# Sequence Changes in a Minibinder Against the Tail Assembly Chaperone

The target was the tail assembly chaperone, possibly one domain of it: MRLDDIPDPDEGEEIKVEHDGIEVFITSTLSSAYNDYLSLANRRVAKGLINIETAEGNGQINREGAAHLVRRWNLDDELTIEGAVSLFRKVPELLKKVQIEASAAAVSLGKQSDNSNDTPKPTTDSPNE

The first parent sequence was a 63-residue minibinder: SFAERMIEKAKEIKETGDEDEKANSLFNLNSAAKSARTAKEYDLADEIIDLMKEILDELKAQQ

Backbone model:
């Protein structure tokens, strides 16, 4: 197995997602851009700065997360995070497709990494105290 | 905890949610899995990934 045979979620893994003639080209949720955003968002949620339990807070984090997955689009506008957030607010069907495809790709890649070593015997999780 | 709340919400959405709610839950679960891994709760992260797979399978079957 060569290094180049190992998938790089930041390179060469663009997934085309399309709705009503609008095309976005995304990476999986394993991409560094998405995961860097997610680290910041998780800290904001943990600090109570964003309430993910509300439709507003959840929607904002999910649209902003999806925007960080977008590498290209077929719109005439320059691609920006703010523009992609606006796109996903205007076209929620496209957001839904992006969420499904990016998550599915990440789950498939995550399975590959488990082949080399099983986790130690985990205890059955009890509800956290 | 954040991860436990996201799991409970995703299970409710899995039972009664529409496709939009299920797709949102995938992102919420991904956030929860990352939080669990950061806390070194790897069994919890694995359970979250398994729940994501179940939801993805349901979404595929609905199409």
């Amino acid at each position: 197995m060569r290094l180049d045979d190992i998938p790089d979620p930041d390179e060469g893994e663009e997934i085309k997602v399309e709705h009503d003639g609008i095309e976005v080209f995304i990476t999986s949720t394993l991409s560094s851009a998405y995961n860097d955003y997610l680290s910041l968002a998780n800290r904001r949620v943990a600090k109570g700065l964003i309430n993910i339990e509300t439709a507003e807070g959840n929607g904002q984090i999910n649209r902003e997360g999806a925007a960080h997955l977008v590498r290209r689009w077929n719109l005439d506008d320059e691609l920006t995070i703010e523009g992609a957030v606006s796109l996903f607010r205007k076209v929620p069907e496209l957001l839904k497709k992006v969420q499904i495809e990016a998550s599915a790709a990440a789950v498939s890649l995550g399975k590959q990494s488990d082949n080399s070593n099983d986790t130690p015997k985990p205890t059955t999780d009890s509800p956290n105290e | 905890s954040f991860a436990e709340r996201m799991i409970e919400k995703a299970k409710e959405i899995k039972e009664t949610g529409d496709e939009d709610e299920k797709a949102n839950s995938l992102f919420n679960l991904n956030s929860a899995a990352k939080s669990a891994r950061t806390a070194k709760e790897y069994d919890l992260a694995d359970e979250i990934i398994d729940l994501m797979k179940e939801i993805l399978d349901e979404l595929k079957a609905q199409q």

All structures and binding effects described here were computed, not measured, and would need experimental confirmation.

## 1. E4D/N30P

Round 1 joined two substitutions. Glu4, in the binder's helix 1, had no steady target contact, while Asn30, in helix 2, hydrogen-bonded to target Tyr34. The effect of E4D/N30P on binding was predicted to be strongly detrimental, and the parent sequence was kept. The model gave no dependable placement for either new residue. Proline tends to disrupt helices, which may have contributed, but the pair was not separated.

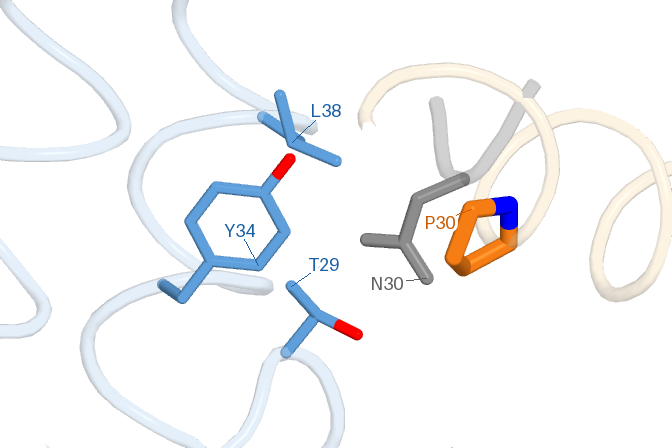
Close-up of N30P with target residues Thr29, Tyr34 and Leu38; the old side chain is gray, the new one orange and the target blue. The close-ups each come from a single predicted structure, whose polar contacts are dashed; the text counts only contacts that most of the models share.

## 2. N30H

Round 2 returned to Asn30 and its hydrogen bond to target Tyr34, this time with histidine alone. Benchmarked against the parent sequence, the N30H variant was predicted to rank higher for binding, and it became the new parent. His30 packed against target Thr29 and Tyr34 and hydrogen-bonded to the backbone of Thr29 and to Asn35. Histidine is both aromatic and polar, which probably suited this mixed surface.

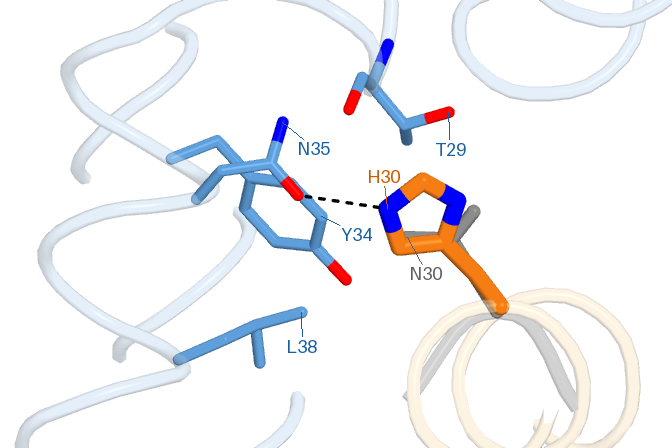
Close-up of N30H with target residues Thr29, Tyr34, Asn35 and Leu38.

## 3. A23H/N28H/S31H/K34M

Round 3 altered four helix 2 residues. Ala23 packed on target Lys96, Gln99 and Ile100; Asn28 hydrogen-bonded to Asn58 and Asn62; Ser31 lightly touched Leu38 and Asn42; Lys34 lay against Leu38. With A23H/N28H/S31H/K34M scored, the predicted verdict was a large loss, and the parent sequence stood. No reliable pose was obtained. Three larger side chains may have crowded the interface, but no single substitution can be blamed.

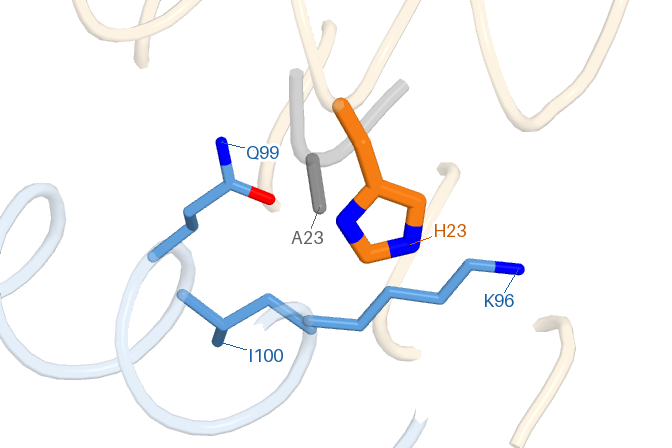
Close-up of A23H with target residues Lys96, Gln99 and Ile100.

## 4. E19S/N28H

Round 4 changed two helix 2 residues: Glu19, in a salt bridge with target Lys96, and Asn28, hydrogen-bonded to target Asn58 and Asn62. Carrying E19S/N28H, the binder was predicted to bind worse than the parent sequence, which was retained. Ser19 still hydrogen-bonded to Lys96, but His28 kept only Asn58. The lost charge pairing or the lost Asn62 bond could be responsible; the round does not say which.

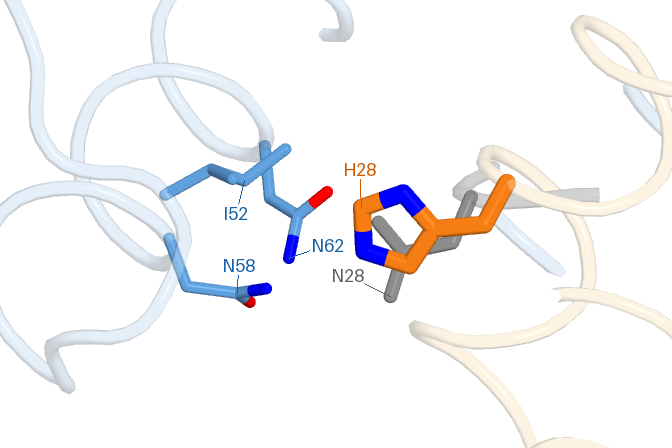
Close-up of N28H with target residues Ile52, Asn58 and Asn62.

## 5. F2W/N24R

Round 5 paired Phe2, a helix 1 residue packed on target Ile52, with Asn24, a helix 2 residue hydrogen-bonded to target Asn62 and Gln99. Introducing F2W/N24R was predicted to lower binding to the target, so neither substitution was carried forward. Trp2 still packed on Ile52, whereas Arg24 made only slight contact with Asn58, Asn62 and Gln99. The longer, charged arginine was possibly a poor replacement for asparagine's compact amide.

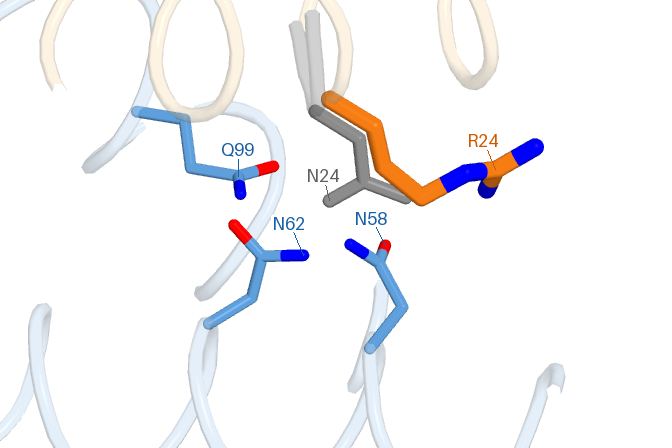
Close-up of N24R with target residues Asn58, Asn62 and Gln99.

## 6. N24D/F27L

Round 6 changed Asn24 again, with the same two hydrogen bonds, together with Phe27. This helix 2 residue packed on target Thr29, Tyr34, Asn62, Ala66, Leu69 and Gln99. The binder was changed by N24D/F27L, and what followed for predicted binding was severe impairment; the parent sequence remained. Asp24 kept its bond to Gln99 and packed on Asn62, while Leu27 reached only Asn62 and Gln99. Leucine's smaller, non-aromatic side chain may explain part of the loss.

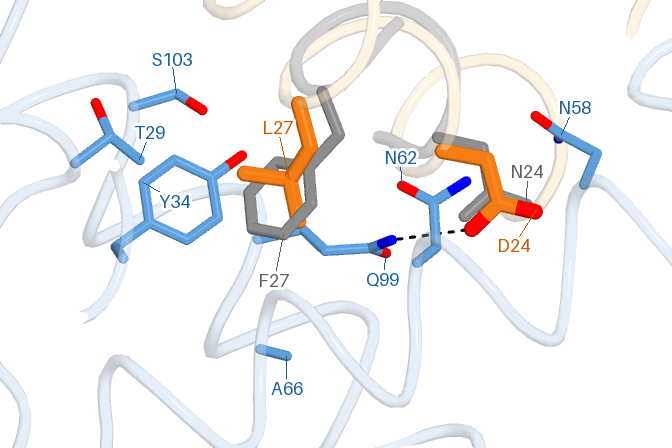
Close-up of F27L and N24D with target residues Thr29, Tyr34, Asn58, Asn62, Ala66, Gln99 and Ser103.

## 7. M6Y/E19S/D20I/T38E

Round 7 combined four substitutions. Met6, in helix 1, and Thr38, in helix 2, had no steady target contact. Glu19 and Asp20, both in helix 2, formed salt bridges with target Lys96, though Asp20 also sat near the like-charged Glu93. The effect of M6Y/E19S/D20I/T38E on binding was predicted to be favorable, and all four were carried forward. Tyr6 packed on Ile52, Ser19 hydrogen-bonded to Lys96, Ile20 packed on Lys96, and Glu38 lightly touched Ser39. Relief of the repulsion from Glu93 may have helped, but the contributions were not separated.

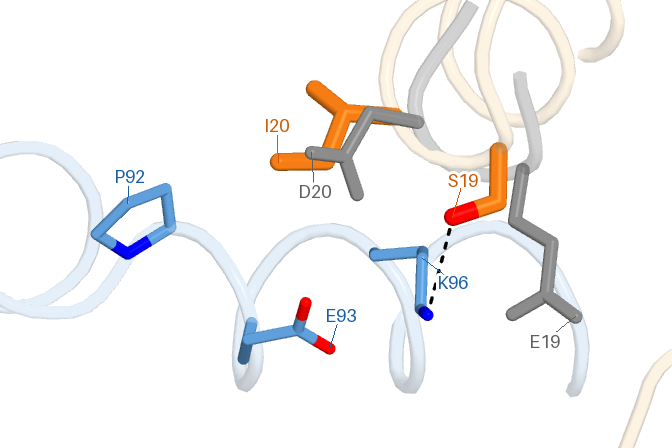
Close-up of D20I and E19S with target residues Pro92, Glu93 and Lys96.

## 8. A23W/F27L/E38N/Y42K

Round 8 replaced three helix 2 residues: Ala23, packed on target Lys96 and Gln99; Phe27, with its six packing partners; and Glu38, lightly touching Ser39. The fourth, Tyr42 in helix 3, had no steady target contact. Benchmarked against the parent sequence, the A23W/F27L/E38N/Y42K variant was predicted to rank far lower for binding, and the parent was kept. The complex had no trustworthy pose. Tryptophan's bulk in place of alanine may have mattered, as may the loss of Phe27.

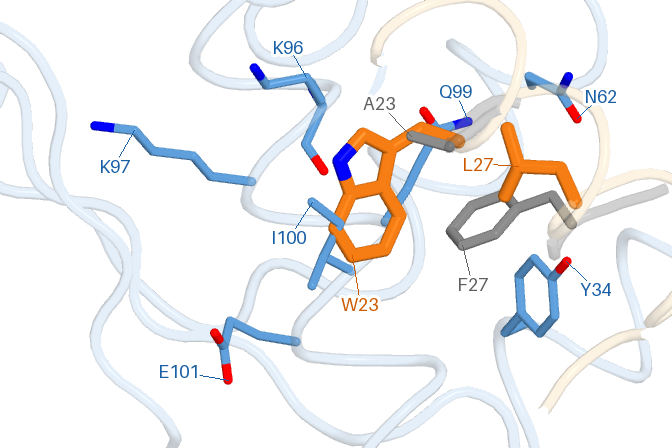
Close-up of F27L and A23W, laid onto the earlier design's pose, with target residues Tyr34, Asn62, Lys96, Lys97, Gln99, Ile100 and Glu101.

## 9. F27Y/L56P

Round 9 joined Phe27, with the same broad packing, to Leu56, a helix 3 residue packed on target Ile100, Ser103, Ala104 and Val107. With F27Y/L56P scored, the predicted verdict was a large loss, and the parent sequence stood. Neither new residue could be placed with confidence. Proline may have disturbed helix 3, but this round alone cannot separate its effect from that of tyrosine.

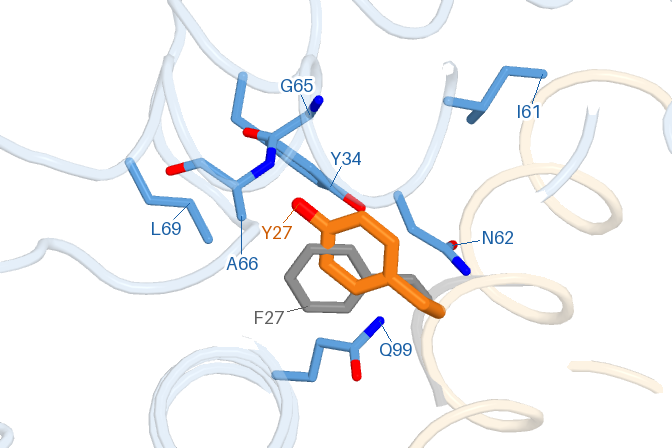
Close-up of F27Y with target residues Tyr34, Ile61, Asn62, Gly65, Ala66, Leu69 and Gln99.

## 10. S35A

Round 10 tested Ser35, a helix 2 residue without steady target contact. Carrying S35A, the binder was predicted to bind about as well as the parent sequence, which was retained. Ala35 made no steady contact either, and the only listed change was that Leu56 no longer packed on target Ser103. A small substitution away from the interface would be expected to matter little.

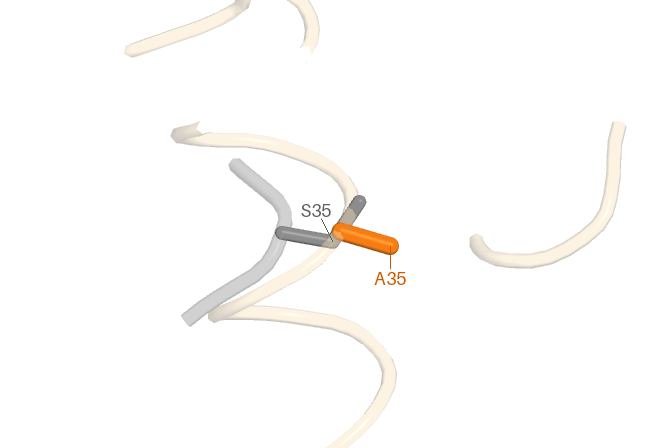
Close-up of S35A, with no target residue close enough to be drawn.

## 11. L26Y/N28K/E38L/M52V

Round 11 altered Leu26, packed on target Ile100 and Ser103; Asn28, hydrogen-bonded to Asn58; Glu38, lightly touching Ser39; and Met52, without steady contact. The first three lie in helix 2, the last in helix 3. Introducing L26Y/N28K/E38L/M52V was predicted to lower binding to the target sharply, and none was carried forward. No firm pose emerged. Larger residues at 26 and 28 may have fitted poorly, though the four were not separated.

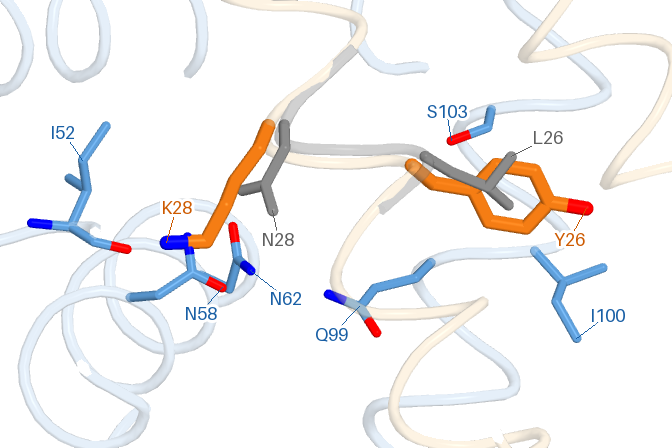
Close-up of L26Y and N28K, laid onto the earlier design's pose, with target residues Ile52, Asn58, Asn62, Gln99, Ile100 and Ser103.

## 12. R5K/S19D/L26W/Q63M

Round 12 changed Arg5, in helix 1 and salt-bridged to target Glu53; Ser19, hydrogen-bonded to Lys96; Leu26, packed on Ile100 and Ser103; and Gln63, at the chain's end, lightly touching Ile100. The binder was changed by R5K/S19D/L26W/Q63M, and what followed for predicted binding was severe impairment; the parent sequence remained. The new residues had no dependable positions. Tryptophan's size at 26 is one possible cause among four changes.

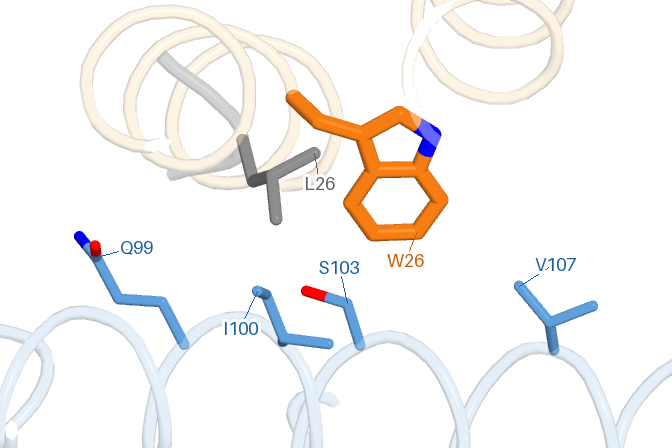
Close-up of L26W with target residues Gln99, Ile100, Ser103 and Val107.

## 13. S19K

Round 13 isolated position 19 in helix 2, where Ser19 hydrogen-bonded to target Lys96. The effect of S19K on binding was predicted to be detrimental, and the parent sequence was kept. Lys19 had only slight contact with Lys96. Two positive charges repel, which probably explains the result.

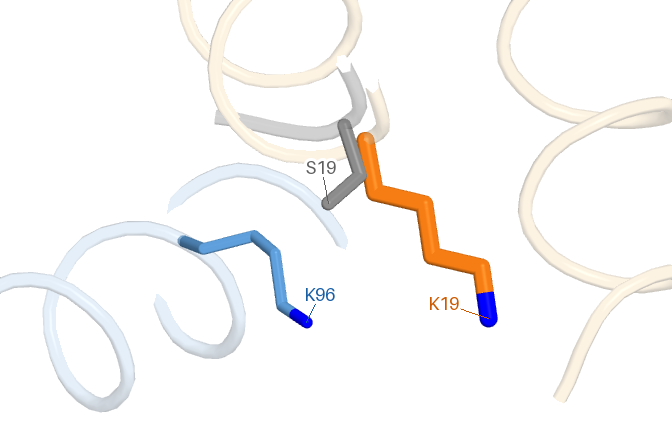
Close-up of S19K with target residue Lys96.

## 14. F27Y

Round 14 isolated F27Y. Phe27 still packed on target Thr29, Tyr34, Asn62, Ala66, Leu69 and Gln99. Benchmarked against the parent sequence, the F27Y variant was predicted to rank far lower for binding, so phenylalanine was retained. Tyr27 packed on only Tyr34 and Asn62, and binder Asn24 lost its hydrogen bond to Asn62. Tyrosine's added polar hydroxyl was probably unwelcome where phenylalanine had met Ala66 and Leu69.

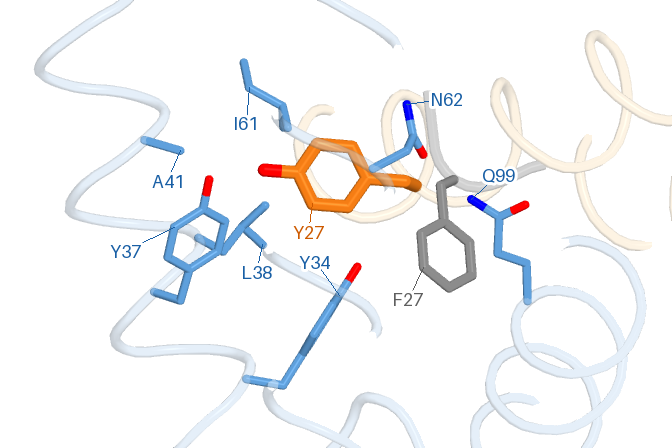
Close-up of F27Y with target residues Tyr34, Tyr37, Leu38, Ala41, Ile61, Asn62 and Gln99.

## 15. N28Y

Round 15 tested Asn28 alone; this helix 2 residue hydrogen-bonded to target Asn58. With N28Y scored, the predicted verdict was a large loss, and the parent sequence stood. Yet Tyr28 packed on Asn58 and Asn62 and hydrogen-bonded to Asn62, so the contacts do not explain the result. Tyrosine's greater bulk may have carried a cost they do not show.

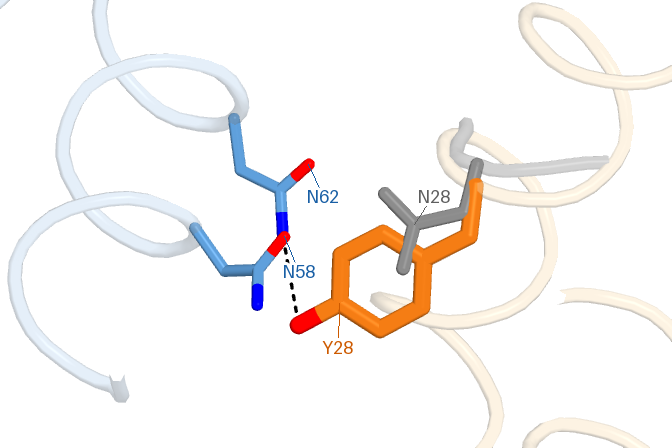
Close-up of N28Y with target residues Asn58 and Asn62.

## 16. A3V/I49S

Round 16 paired Ala3, in helix 1, with Ile49, in helix 3; neither had steady target contact. Carrying A3V/I49S, the binder was predicted to bind far better than the parent sequence, and both substitutions were carried forward. Val3 and Ser49 also made no steady contact. Elsewhere, the backbone of Ser31 gained a hydrogen bond to target Asn42 and Lys34 packed on Asn35, while Asn24 lost its bond to Asn62. These modest shifts do not clearly account for so large an effect.

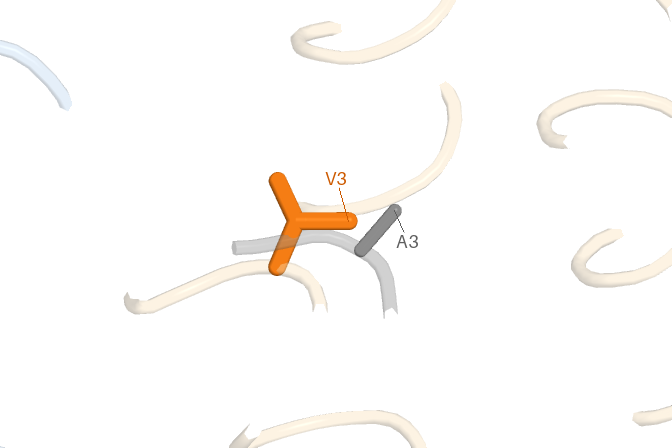
Close-up of A3V, with no target residue close enough to be drawn.

## 17. E38G

Round 17 changed Glu38, the helix 2 residue that lightly touched target Ser39. Introducing E38G was predicted to leave binding to the target about intact, and the parent sequence was retained. Gly38 had no steady contact. The glutamate's touch was slight, so little was probably lost with it.

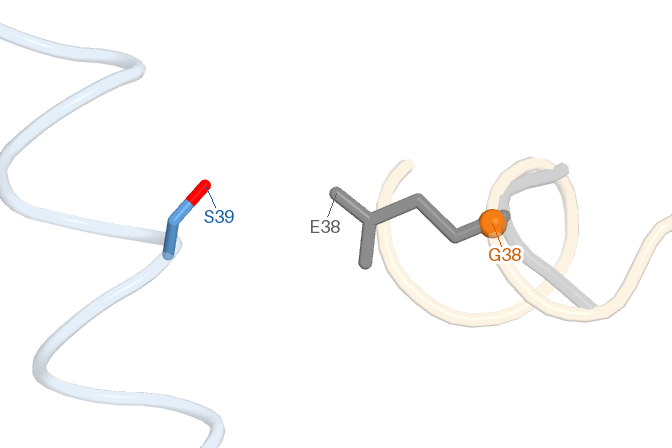
Close-up of E38G with target residue Ser39.

## The best design

The best predicted design was the one from round 16, carrying A3V, M6Y, E19S, D20I, N30H, T38E and I49S. It was predicted to bind far better than the starting sequence: SFVERYIEKAKEIKETGDSIEKANSLFNLHSAAKSAREAKEYDLADEISDLMKEILDELKAQQ

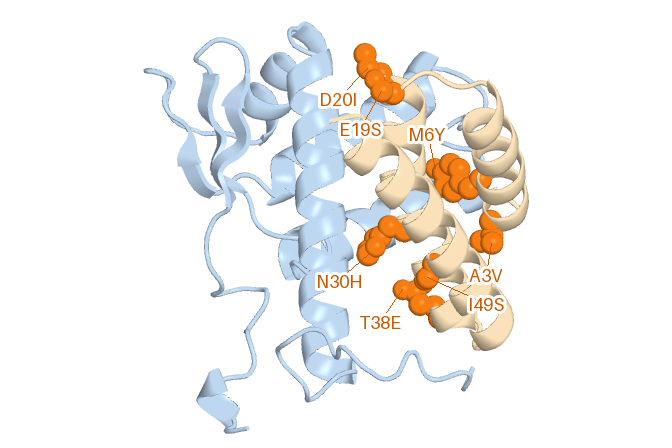
The whole final complex, with the target pale blue, the binder pale orange and the side chains that differ from the start shown as orange spheres.

## What this target wants from a binder

The predictions favor a binder whose helix 2 carries most of the interface. Position 27 calls for phenylalanine, packed among target Thr29, Tyr34, Asn62, Ala66, Leu69 and Gln99: tyrosine alone was strongly unfavorable, and leucine appeared only in losing combinations. Position 30 favors histidine, which meets Thr29, Tyr34 and Asn35.

Position 28 favors compact, polar asparagine near Asn58 and Asn62. Tyrosine alone fared much worse, and histidine and lysine failed only in company. Asn24, Ala23 and Leu26 also look worth keeping, but their replacements were never tested singly.

Near Lys96, lysine at position 19 is best avoided. Serine there and isoleucine at 20 belonged to a favorable set, though serine also appeared in a losing pair. In helix 1, Phe2 packs on Asn42, Val45 and Ala46, Tyr6 packs on Ile52, and Arg5 pairs with Glu53. In helix 3, Leu56 and Leu59 offer greasy contacts to Ile100.

Proline within the helices is a likely hazard, though it was seen only in combinations. Positions 35 and 38 tolerated small residues. The A3V/I49S pair shows that residues without target contact can still matter greatly to the prediction, for reasons the contacts leave open.